Side-chain swaps in an antibody Fv against a Chitinophaga DUF4248 protein

The target is a DUF4248 domain-containing protein from Chitinophaga, and the sequence used may be just one domain of it. The site is a patch of helices and their adjoining loops. Every structure and outcome here is a model's prediction, plausible but never checked by experiment.

Target: MKEKEAFRIKAMNTKELANSYGVSRRVFNTWLQPFIADIGPRRGHYFTTLQVKMILDKLGPYNLGAE

Starting Fv: VH: QVQLQQSGAELSKPGASVKMSCKASGYTFTYYFMHWIKQRPGQGLEWIGYILAKNGKIEYNQNFKDKATLTADKSSSTAYMELSSLTSEDSAVYYCARQELPYLYWGQGTTLTVSS VL: DIQLTQSPSSLAVSAGDNVTMSCKSSQSVFSELSDKNQLAWYQQKPGQSPKLLIYWASTRESGVPDRFTGSGSGTDFTLTISRVQVEDLAIYYCHQMYSPPTFGGGTKLEIK

Predicted starting complex, target first:
Amino acid sequence: MKEKEAFRIKAMNTKELANSYGVSRRVFNTWLQPFIADIGPRRGHYFTTLQVKMILDKLGPYNLGAE
Amino acid sequence: QVQLQQSGAELSKPGASVKMSCKASGYTFTYYFMHWIKQRPGQGLEWIGYILAKNGKIEYNQNFKDKATLTADKSSSTAYMELSSLTSEDSAVYYCARQELPYLYWGQGTTLTVSS
Amino acid sequence: DIQLTQSPSSLAVSAGDNVTMSCKSSQSVFSELSDKNQLAWYQQKPGQSPKLLIYWASTRESGVPDRFTGSGSGTDFTLTISRVQVEDLAIYYCHQMYSPPTFGGGTKLEIK
Repeated sequence: MKEKEAFRIKAMNTKELANSYGVSRRVFNTWLQPFIADIGPRRGHYFTTLQVKMILDKLGPYNLGAE
Repeated sequence: QVQLQQSGAELSKPGASVKMSCKASGYTFTYYFMHWIKQRPGQGLEWIGYILAKNGKIEYNQNFKDKATLTADKSSSTAYMELSSLTSEDSAVYYCARQELPYLYWGQGTTLTVSS
Repeated sequence: DIQLTQSPSSLAVSAGDNVTMSCKSSQSVFSELSDKNQLAWYQQKPGQSPKLLIYWASTRESGVPDRFTGSGSGTDFTLTISRVQVEDLAIYYCHQMYSPPTFGGGTKLEIK
């Protein structure tokens, strides 16, 4: 029986997130704008693991990989 | 050129449901939030919710959670809103609007009249 | 939620006058993501859908006359219309894009 794989969260910058969603950074920033007050500022150029989890909660998962 | 073509005027009775449409063209439908906004005659603008067609993510204004149901059809680039349990308070113009940073591009509106 | 309060609710002026209207938000609408204030102004003429005038508080949309000026930051915003024309008869709404998005109550401009 195949075990259910847990969805992994890592720190990511804007380019990595946009690429994961299959969109440009411009489109991704448009998606993110309504929620940025809840998500908070990046740490440097990266969203922390917690912030990425919040982004996935607001926007839905980007890529689950192979089955 | 971006266009949002909304379905025609609706005349409904209290207690019924209605489903209206918003057909998008001139852009990648799945890449942008589609908002819905209510405007009663002589009144202001009230946000209902939005849908992101790429993955089906939806958010509702809490006041509309039991009133409105948002869906989207990626193949026809069409967003839909269904309003249930209609009352006279639901008589309004309903707009779809495509999100752009940081503003909205609006459709022409669909007028709903709920008459007893 | 961010509340937008517009004032006045209505005003009537003569063509050629200058008018100023206010939009105040209950919280800052400044975004570190864009480095901009996330506030827009819309014009709604009778029988029409809202049309964008100003975004990022002070940037005019293409085709909008330069007599329309947006200003302000943080929580206090102003739309100024210089040398008002008869065609400027409309309701003007401010709008912010943080979730949940909200609109001001509108300012109705009438031309005597």

H: and L: mark the binder's heavy and light chains, and unprefixed residues belong to the target. Numbering is sequential along each chain, with no antibody scheme applied. Each mutant is built on the running best, initially the starting Fv.

Mutant 1 is L:L33V/S34A/Y98F. In CDR-L1, L:Leu33 rests on Leu32 and Ile36 while L:Ser34 grazes Gln33. In CDR-L3, L:Tyr98 covers Pro34, Ile36 and Ala37. Checked in silico, this looks like a big downgrade. No reliable pose emerges. Valine may be too short for the hydrophobic patch, but the swaps can't be judged separately.

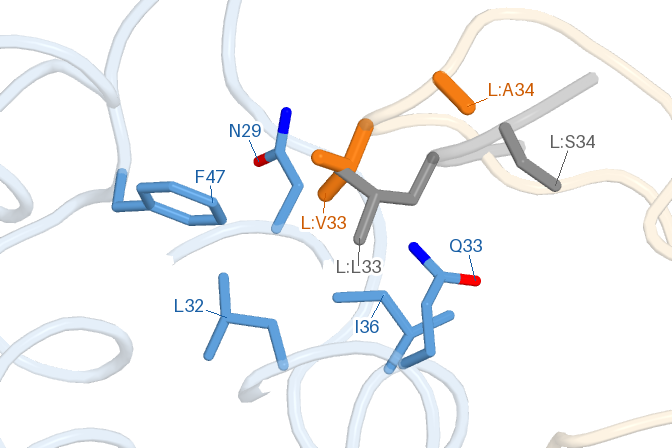
L:L33V/S34A near Leu32, Gln33 and Ile36, with old side chains gray, new ones orange and target residues blue. In every panel, a dashed line is a polar contact in that particular model; a bond that most other predictions lack is treated as absent in the text.

Mutant 2 is H:Y32W/F33Y/L52E. H:Phe33 (CDR-H1) and H:Leu52 (CDR-H2) both lean on Trp31, and H:Tyr32 only brushes Arg26, Val27 and Trp31. This variant is a drop, predicted to bind far worse. The model can't place it confidently. One suspect is the glutamate, since burying a charge against an indole ring is usually costly.

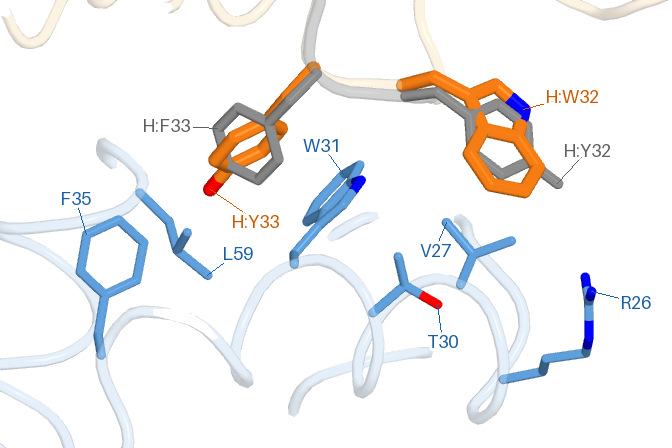
H:Y32W/F33Y with Val27, Trp31 and Phe35.

Mutant 3 is H:Y32F with L:M97Y. Both positions are peripheral: H:Tyr32 skims Arg26, Val27 and Trp31, and L:Met97 skims Pro34. With these swaps, the Fv is expected to bind much less strongly. It has no trustworthy pose, which such faint contacts don't explain.

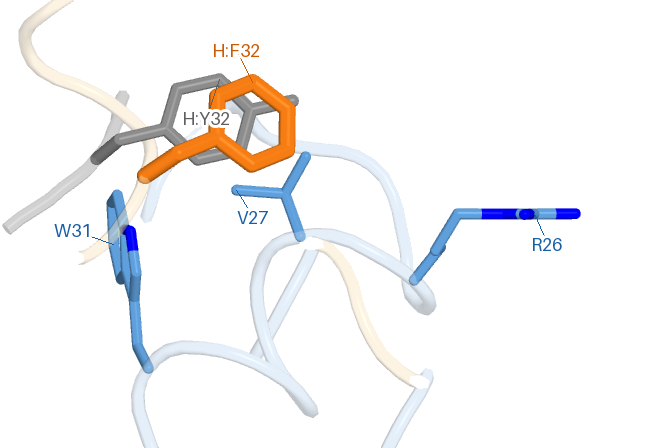
H:Y32F beside Arg26, Val27 and Trp31.

Mutant 4 is H:K57R. This CDR-H2 lysine hydrogen-bonds to the Asp57 backbone and lies along Lys58 and Leu59. The arginine form is predicted to grip far less tightly, and its docking is uncertain. The charge is unchanged, so perhaps the broader guanidinium group fits poorly among these particular neighbors.

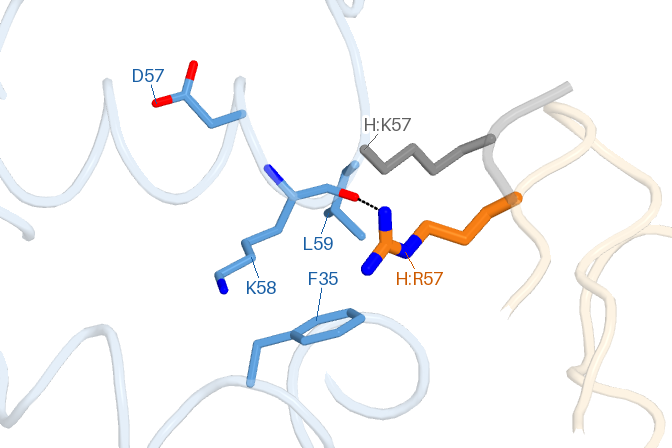
H:K57R near Asp57, Lys58 and Leu59.

Mutant 5 is H:N55S, at a CDR-H2 asparagine that hydrogen-bonds to the Leu59 backbone. Versus the running best, it is probably a much stronger binder, and it takes over. Serine keeps that bond, and both it and H:Lys57 now touch Gly60, although H:Gln99 loses its bond to the Thr30 backbone. The shorter side chain likely lets the loop nestle closer to the target's main chain.

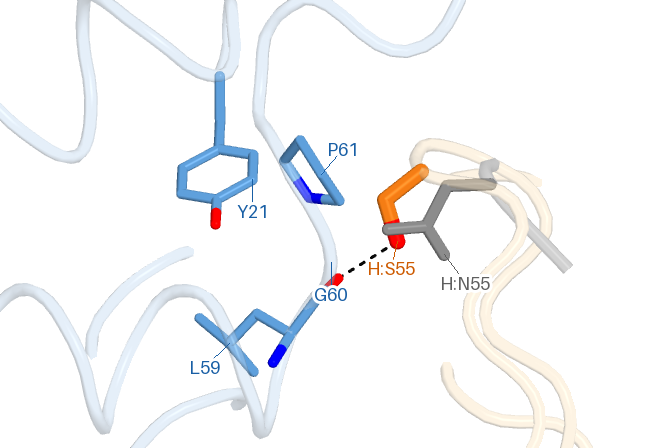
H:N55S beside Leu59, Gly60 and Pro61.

Mutant 6 is H:F33H/K57A with L:Y98N. H:Phe33 sits on Trp31 and Phe35, H:Lys57 bonds to the Asp57 backbone and lines Lys58 through Gly60, and L:Tyr98 touches Pro34. In silico, it looks like a downgrade. The histidine contacts Trp31 and Pro34, the asparagine makes a main-chain bond with Ala37, and H:Glu59 gains a salt bridge to Lys58. However, alanine hardly reaches the target, and both H:His33 and H:Tyr50 are off Phe35. The new polar contacts apparently don't repay the lost packing.

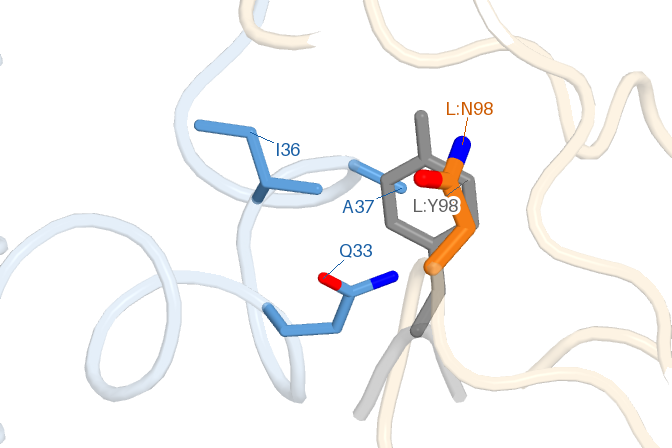
L:Y98N with Gln33, Ile36 and Ala37.

Mutant 7 is H:L52F/S55N/K57R, all in CDR-H2. H:Leu52 touches Trp31, while H:Ser55 and H:Lys57 bond to the Leu59 and Asp57 backbones, respectively. This one is a drop, modelled as binding far worse, with no dependable pose. It undoes the helpful serine and recreates mutant 4's Asn/Arg pairing, so it says little about the phenylalanine.

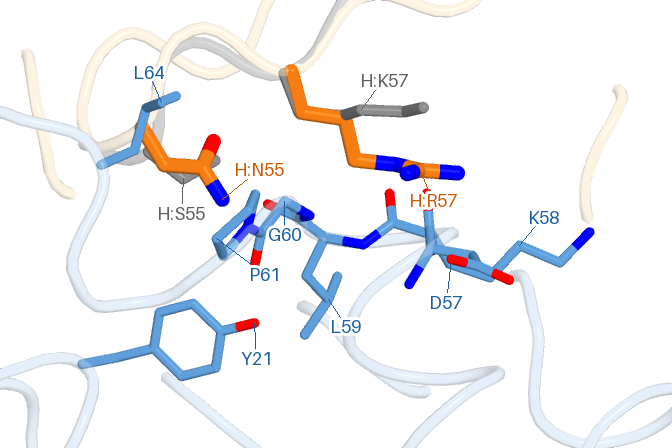
H:S55N/K57R near Asp57, Lys58, Leu59 and Gly60.

Mutant 8 is H:K54R/L101A. H:Lys54 in CDR-H2 lies against Trp31, and H:Leu101 in CDR-H3 against Thr30 and Gln33. Edited this way, the binder is predicted to bind much more weakly. Arginine keeps Trp31, reaches Ala66 and bonds to the Tyr21 backbone, while alanine keeps Thr30 but loses Gln33. That lost packing may matter, though either swap could be responsible.

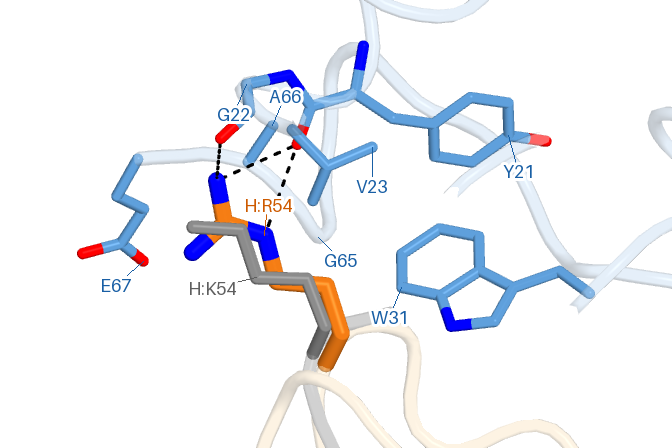
H:K54R with Tyr21, Trp31 and Ala66.

Mutant 9 is H:Y31Q with L:S99D. H:Tyr31 in CDR-H1 covers Val23 and Val27, and its backbone bonds to Trp31. L:Ser99 in CDR-L3 touches Pro34 and Phe35 and shares a main-chain bond with Pro34. This form has a far looser predicted grip. Glutamine gives up Val23, the aspartate lands near Asp38, and the pose shifts, breaking the bonds from H:Ser55 and H:Lys57. Charge repulsion and poorer cover of the valines are both plausible causes.

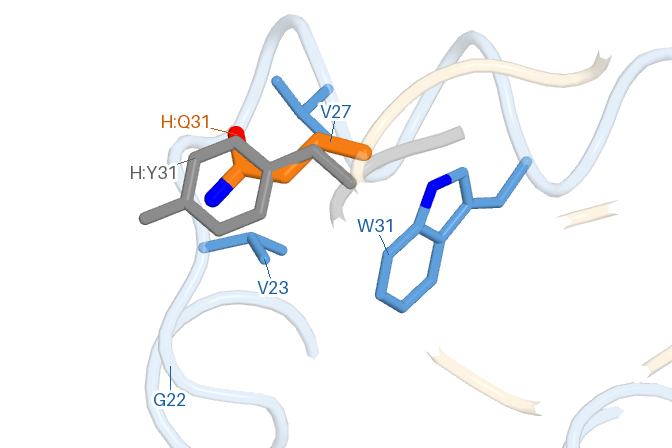
H:Y31Q near Val23, Val27 and Trp31.

Mutant 10 is H:K54R alone, replacing the lysine on Trp31. Versus the running best, it is probably a much weaker binder. Arginine again keeps Trp31 and bonds to the Tyr21 backbone, and H:Gln99 regains Thr30, while L:Tyr98 leaves Pro34. These contacts don't explain so large a fall, but they come without the alanine, so mutant 8's result needn't be blamed on it.

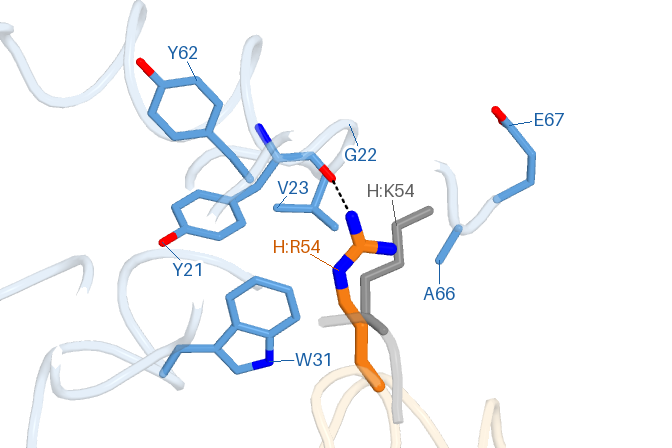
H:K54R beside Tyr21, Val23 and Trp31.

Mutant 11 is H:L101K with L:S34G/S99T. H:Leu101 rests on Thr30 and Gln33, L:Ser34 grazes Gln33, and L:Ser99 meets Pro34 and Phe35. Checked computationally, it looks like a major downgrade, and no convincing complex forms. A charge at a packing position, a floppier CDR-L1 or a branched side chain beside Pro34 could each contribute.

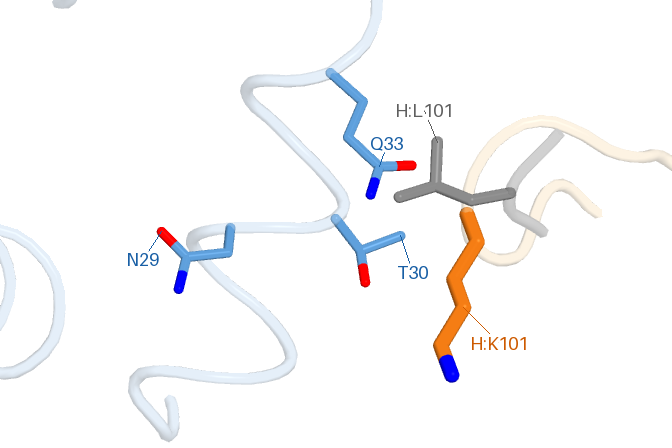
H:L101K near Asn29, Thr30 and Gln33.

Mutant 12 is L:S99R, at the serine tucked against Pro34 and Phe35 and bonded to the Pro34 main chain. The variant is a drop, with far worse predicted binding and no reliable pose. In this binding arrangement, there is probably too little room for arginine.

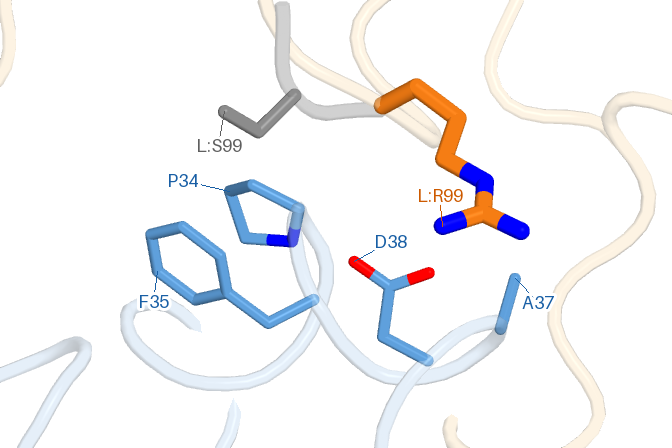
L:S99R with Pro34, Phe35, Ala37 and Asp38.

Mutant 13 is H:K54Y with L:S31Q. H:Lys54 contacts Trp31, and L:Ser31 in CDR-L1 hydrogen-bonds to Gln33. With both swaps, the Fv is expected to bind far less strongly. Glutamine preserves the Gln33 bond, and tyrosine keeps Trp31 while packing on Tyr21 and bonding to its backbone. Elsewhere, H:Lys57 loses Gly60 and L:Leu33 loses Gln33. The larger residues may nudge their loops away, but that is a guess.

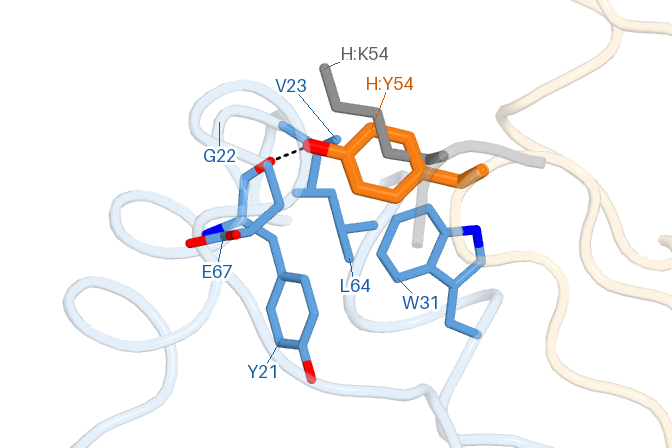
H:K54Y near Tyr21, Trp31 and Leu64.

Mutant 14 is H:Y50F/L52I with L:L33S. In CDR-H2, H:Tyr50 sits on Phe35 and H:Leu52 on Trp31, while L:Leu33 spans Leu32, Gln33 and Ile36. This form is modelled as gripping much less tightly. The heavy-chain swaps keep their partners, with isoleucine adding Leu59, but the serine makes only glancing contact and L:Ser31 loses its Gln33 bond. Uncovering the hydrophobic patch is the likeliest cause. That fits mutant 1, though neither isolates the position.

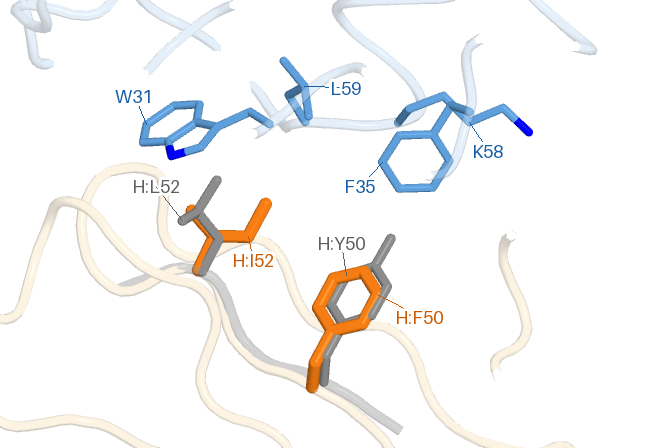
H:Y50F/L52I with Trp31, Phe35 and Leu59.

Mutant 15 is H:L52F alone, at the leucine on Trp31. Against the running best, it is probably the weaker binder. The ring keeps Trp31 and adds Leu59, and H:Lys54 bonds to the Tyr21 backbone, but H:Lys57 slips off Gly60. In this pose, the extra bulk may disturb the close fit of CDR-H2.

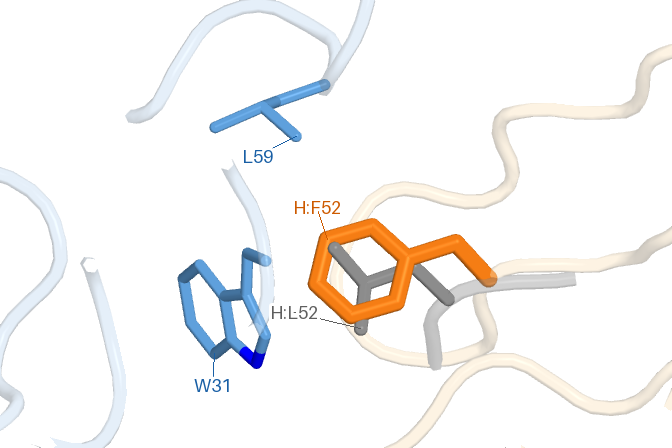
H:L52F beside Trp31 and Leu59.

Mutant 16 is H:K54R/K57R with L:S99R. H:Lys54 lies on Trp31, H:Lys57 bonds to the Asp57 backbone and lines Lys58 through Gly60, and L:Ser99 holds Pro34 and Phe35. In silico, this looks like an upgrade, and it becomes the running best. The pose shifts. H:Arg54 keeps Trp31 and bonds to the Tyr21 backbone, H:Arg57 lies on Phe35 and the like-charged Lys58, and L:Arg99 rests on Ala37. H:Phe33 and H:Tyr50 pick up Pro34 and H:Gln99 regains Thr30, while H:Ser55 loses its Leu59 bond. Each swap was a large predicted loss alone (H:K57R on the starting Fv), so the gain presumably depends on a new pose that accommodates them together.

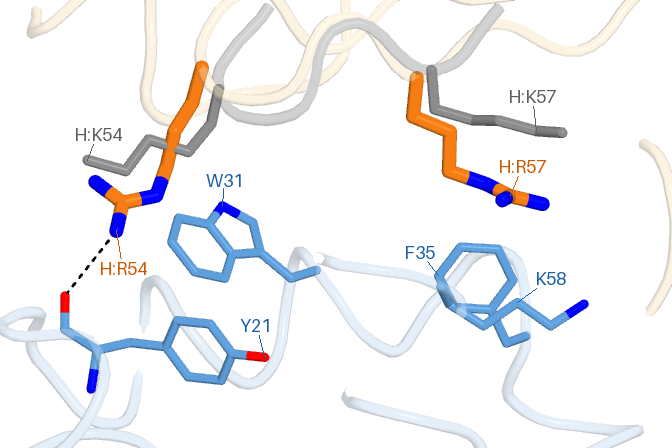
H:K54R/K57R with Tyr21, Trp31, Phe35 and Lys58.

Mutant 17 is L:Q38H/Y98L. L:Gln38 in CDR-L1 hydrogen-bonds to Gln33, and L:Tyr98 covers Ile36 and Ala37. It is a drop, computed to bind far worse. Both replacements keep those contacts, and the visible loss is H:Arg54's bond to Tyr21, so the size of the fall is unexplained.

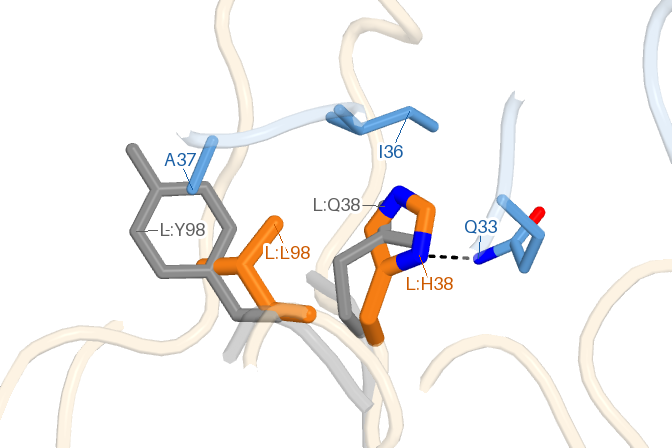
L:Q38H/Y98L near Gln33, Ile36 and Ala37.

Mutant 18 is H:Y31H/L52F. H:Tyr31 covers Val23 and Val27 with its backbone bonded to Trp31, and H:Leu52 packs on Trp31. With these swaps, the Fv is predicted to bind more strongly, so both are kept. The new rings preserve those contacts, while H:Arg54 now packs on Tyr21 and trades its bond there for bonds to the Leu59 and Pro61 backbones. That reseating may explain the gain. Phenylalanine scored as a loss in mutant 15, so the shifted pose or the histidine probably changes its effect, and neither swap earns sole credit.

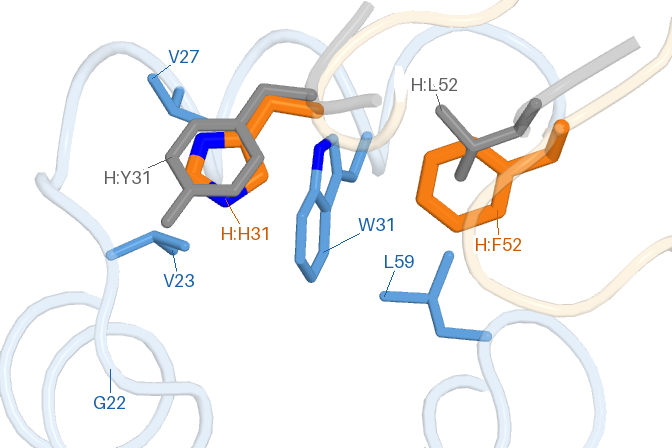
H:Y31H/L52F with Val23, Val27, Trp31 and Leu59.

The overall best is mutant 18, carrying H:Y31H/L52F/K54R/N55S/K57R and L:S99R. It has a confidently modelled interface and far better predicted binding than the start.

Final Fv: VH: QVQLQQSGAELSKPGASVKMSCKASGYTFTHYFMHWIKQRPGQGLEWIGYIFARSGRIEYNQNFKDKATLTADKSSSTAYMELSSLTSEDSAVYYCARQELPYLYWGQGTTLTVSS VL: DIQLTQSPSSLAVSAGDNVTMSCKSSQSVFSELSDKNQLAWYQQKPGQSPKLLIYWASTRESGVPDRFTGSGSGTDFTLTISRVQVEDLAIYYCHQMYRPPTFGGGTKLEIK

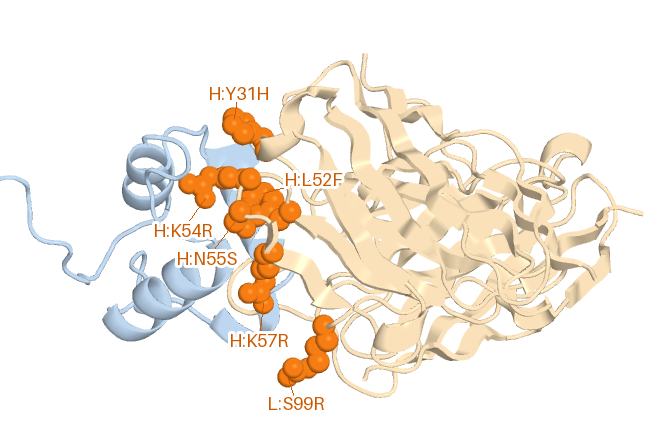
The final complex, with the target pale blue, the binder pale orange and side chains that differ from the start as orange spheres.

So what does this target want? The predictions favor surrounding Trp31, with aromatics at H:33 and H:52 and a ring at H:31 that also covers Val23 and Val27. H:Phe33, H:Tyr50 and H:Arg57 share the neighboring Pro34 and Phe35. H:Arg54 donates hydrogen bonds to the backbone of Leu59, Pro61 and Tyr62, and a small serine at H:55 is the only swap predicted to help by itself.

On the light-chain side, the models favor a full-sized hydrophobe at L:33, which ends up against Ile36, Ile39, Arg42 and Phe47, and tyrosine at L:98 over Ile36 and Ala37. Polar partners suit Gln33 and the Thr30 backbone, supplied by L:Gln38 and H:Gln99, with H:Leu101 packing alongside.

The predictions argue against trimming L:33 or putting acids beside Trp31 or Asp38, although those swaps were only seen in combinations. They also argue against adding the arginines at H:54, H:57 and L:99 singly, or copying H:Phe52 into the earlier pose. These larger residues are favored only in the company of the other swaps.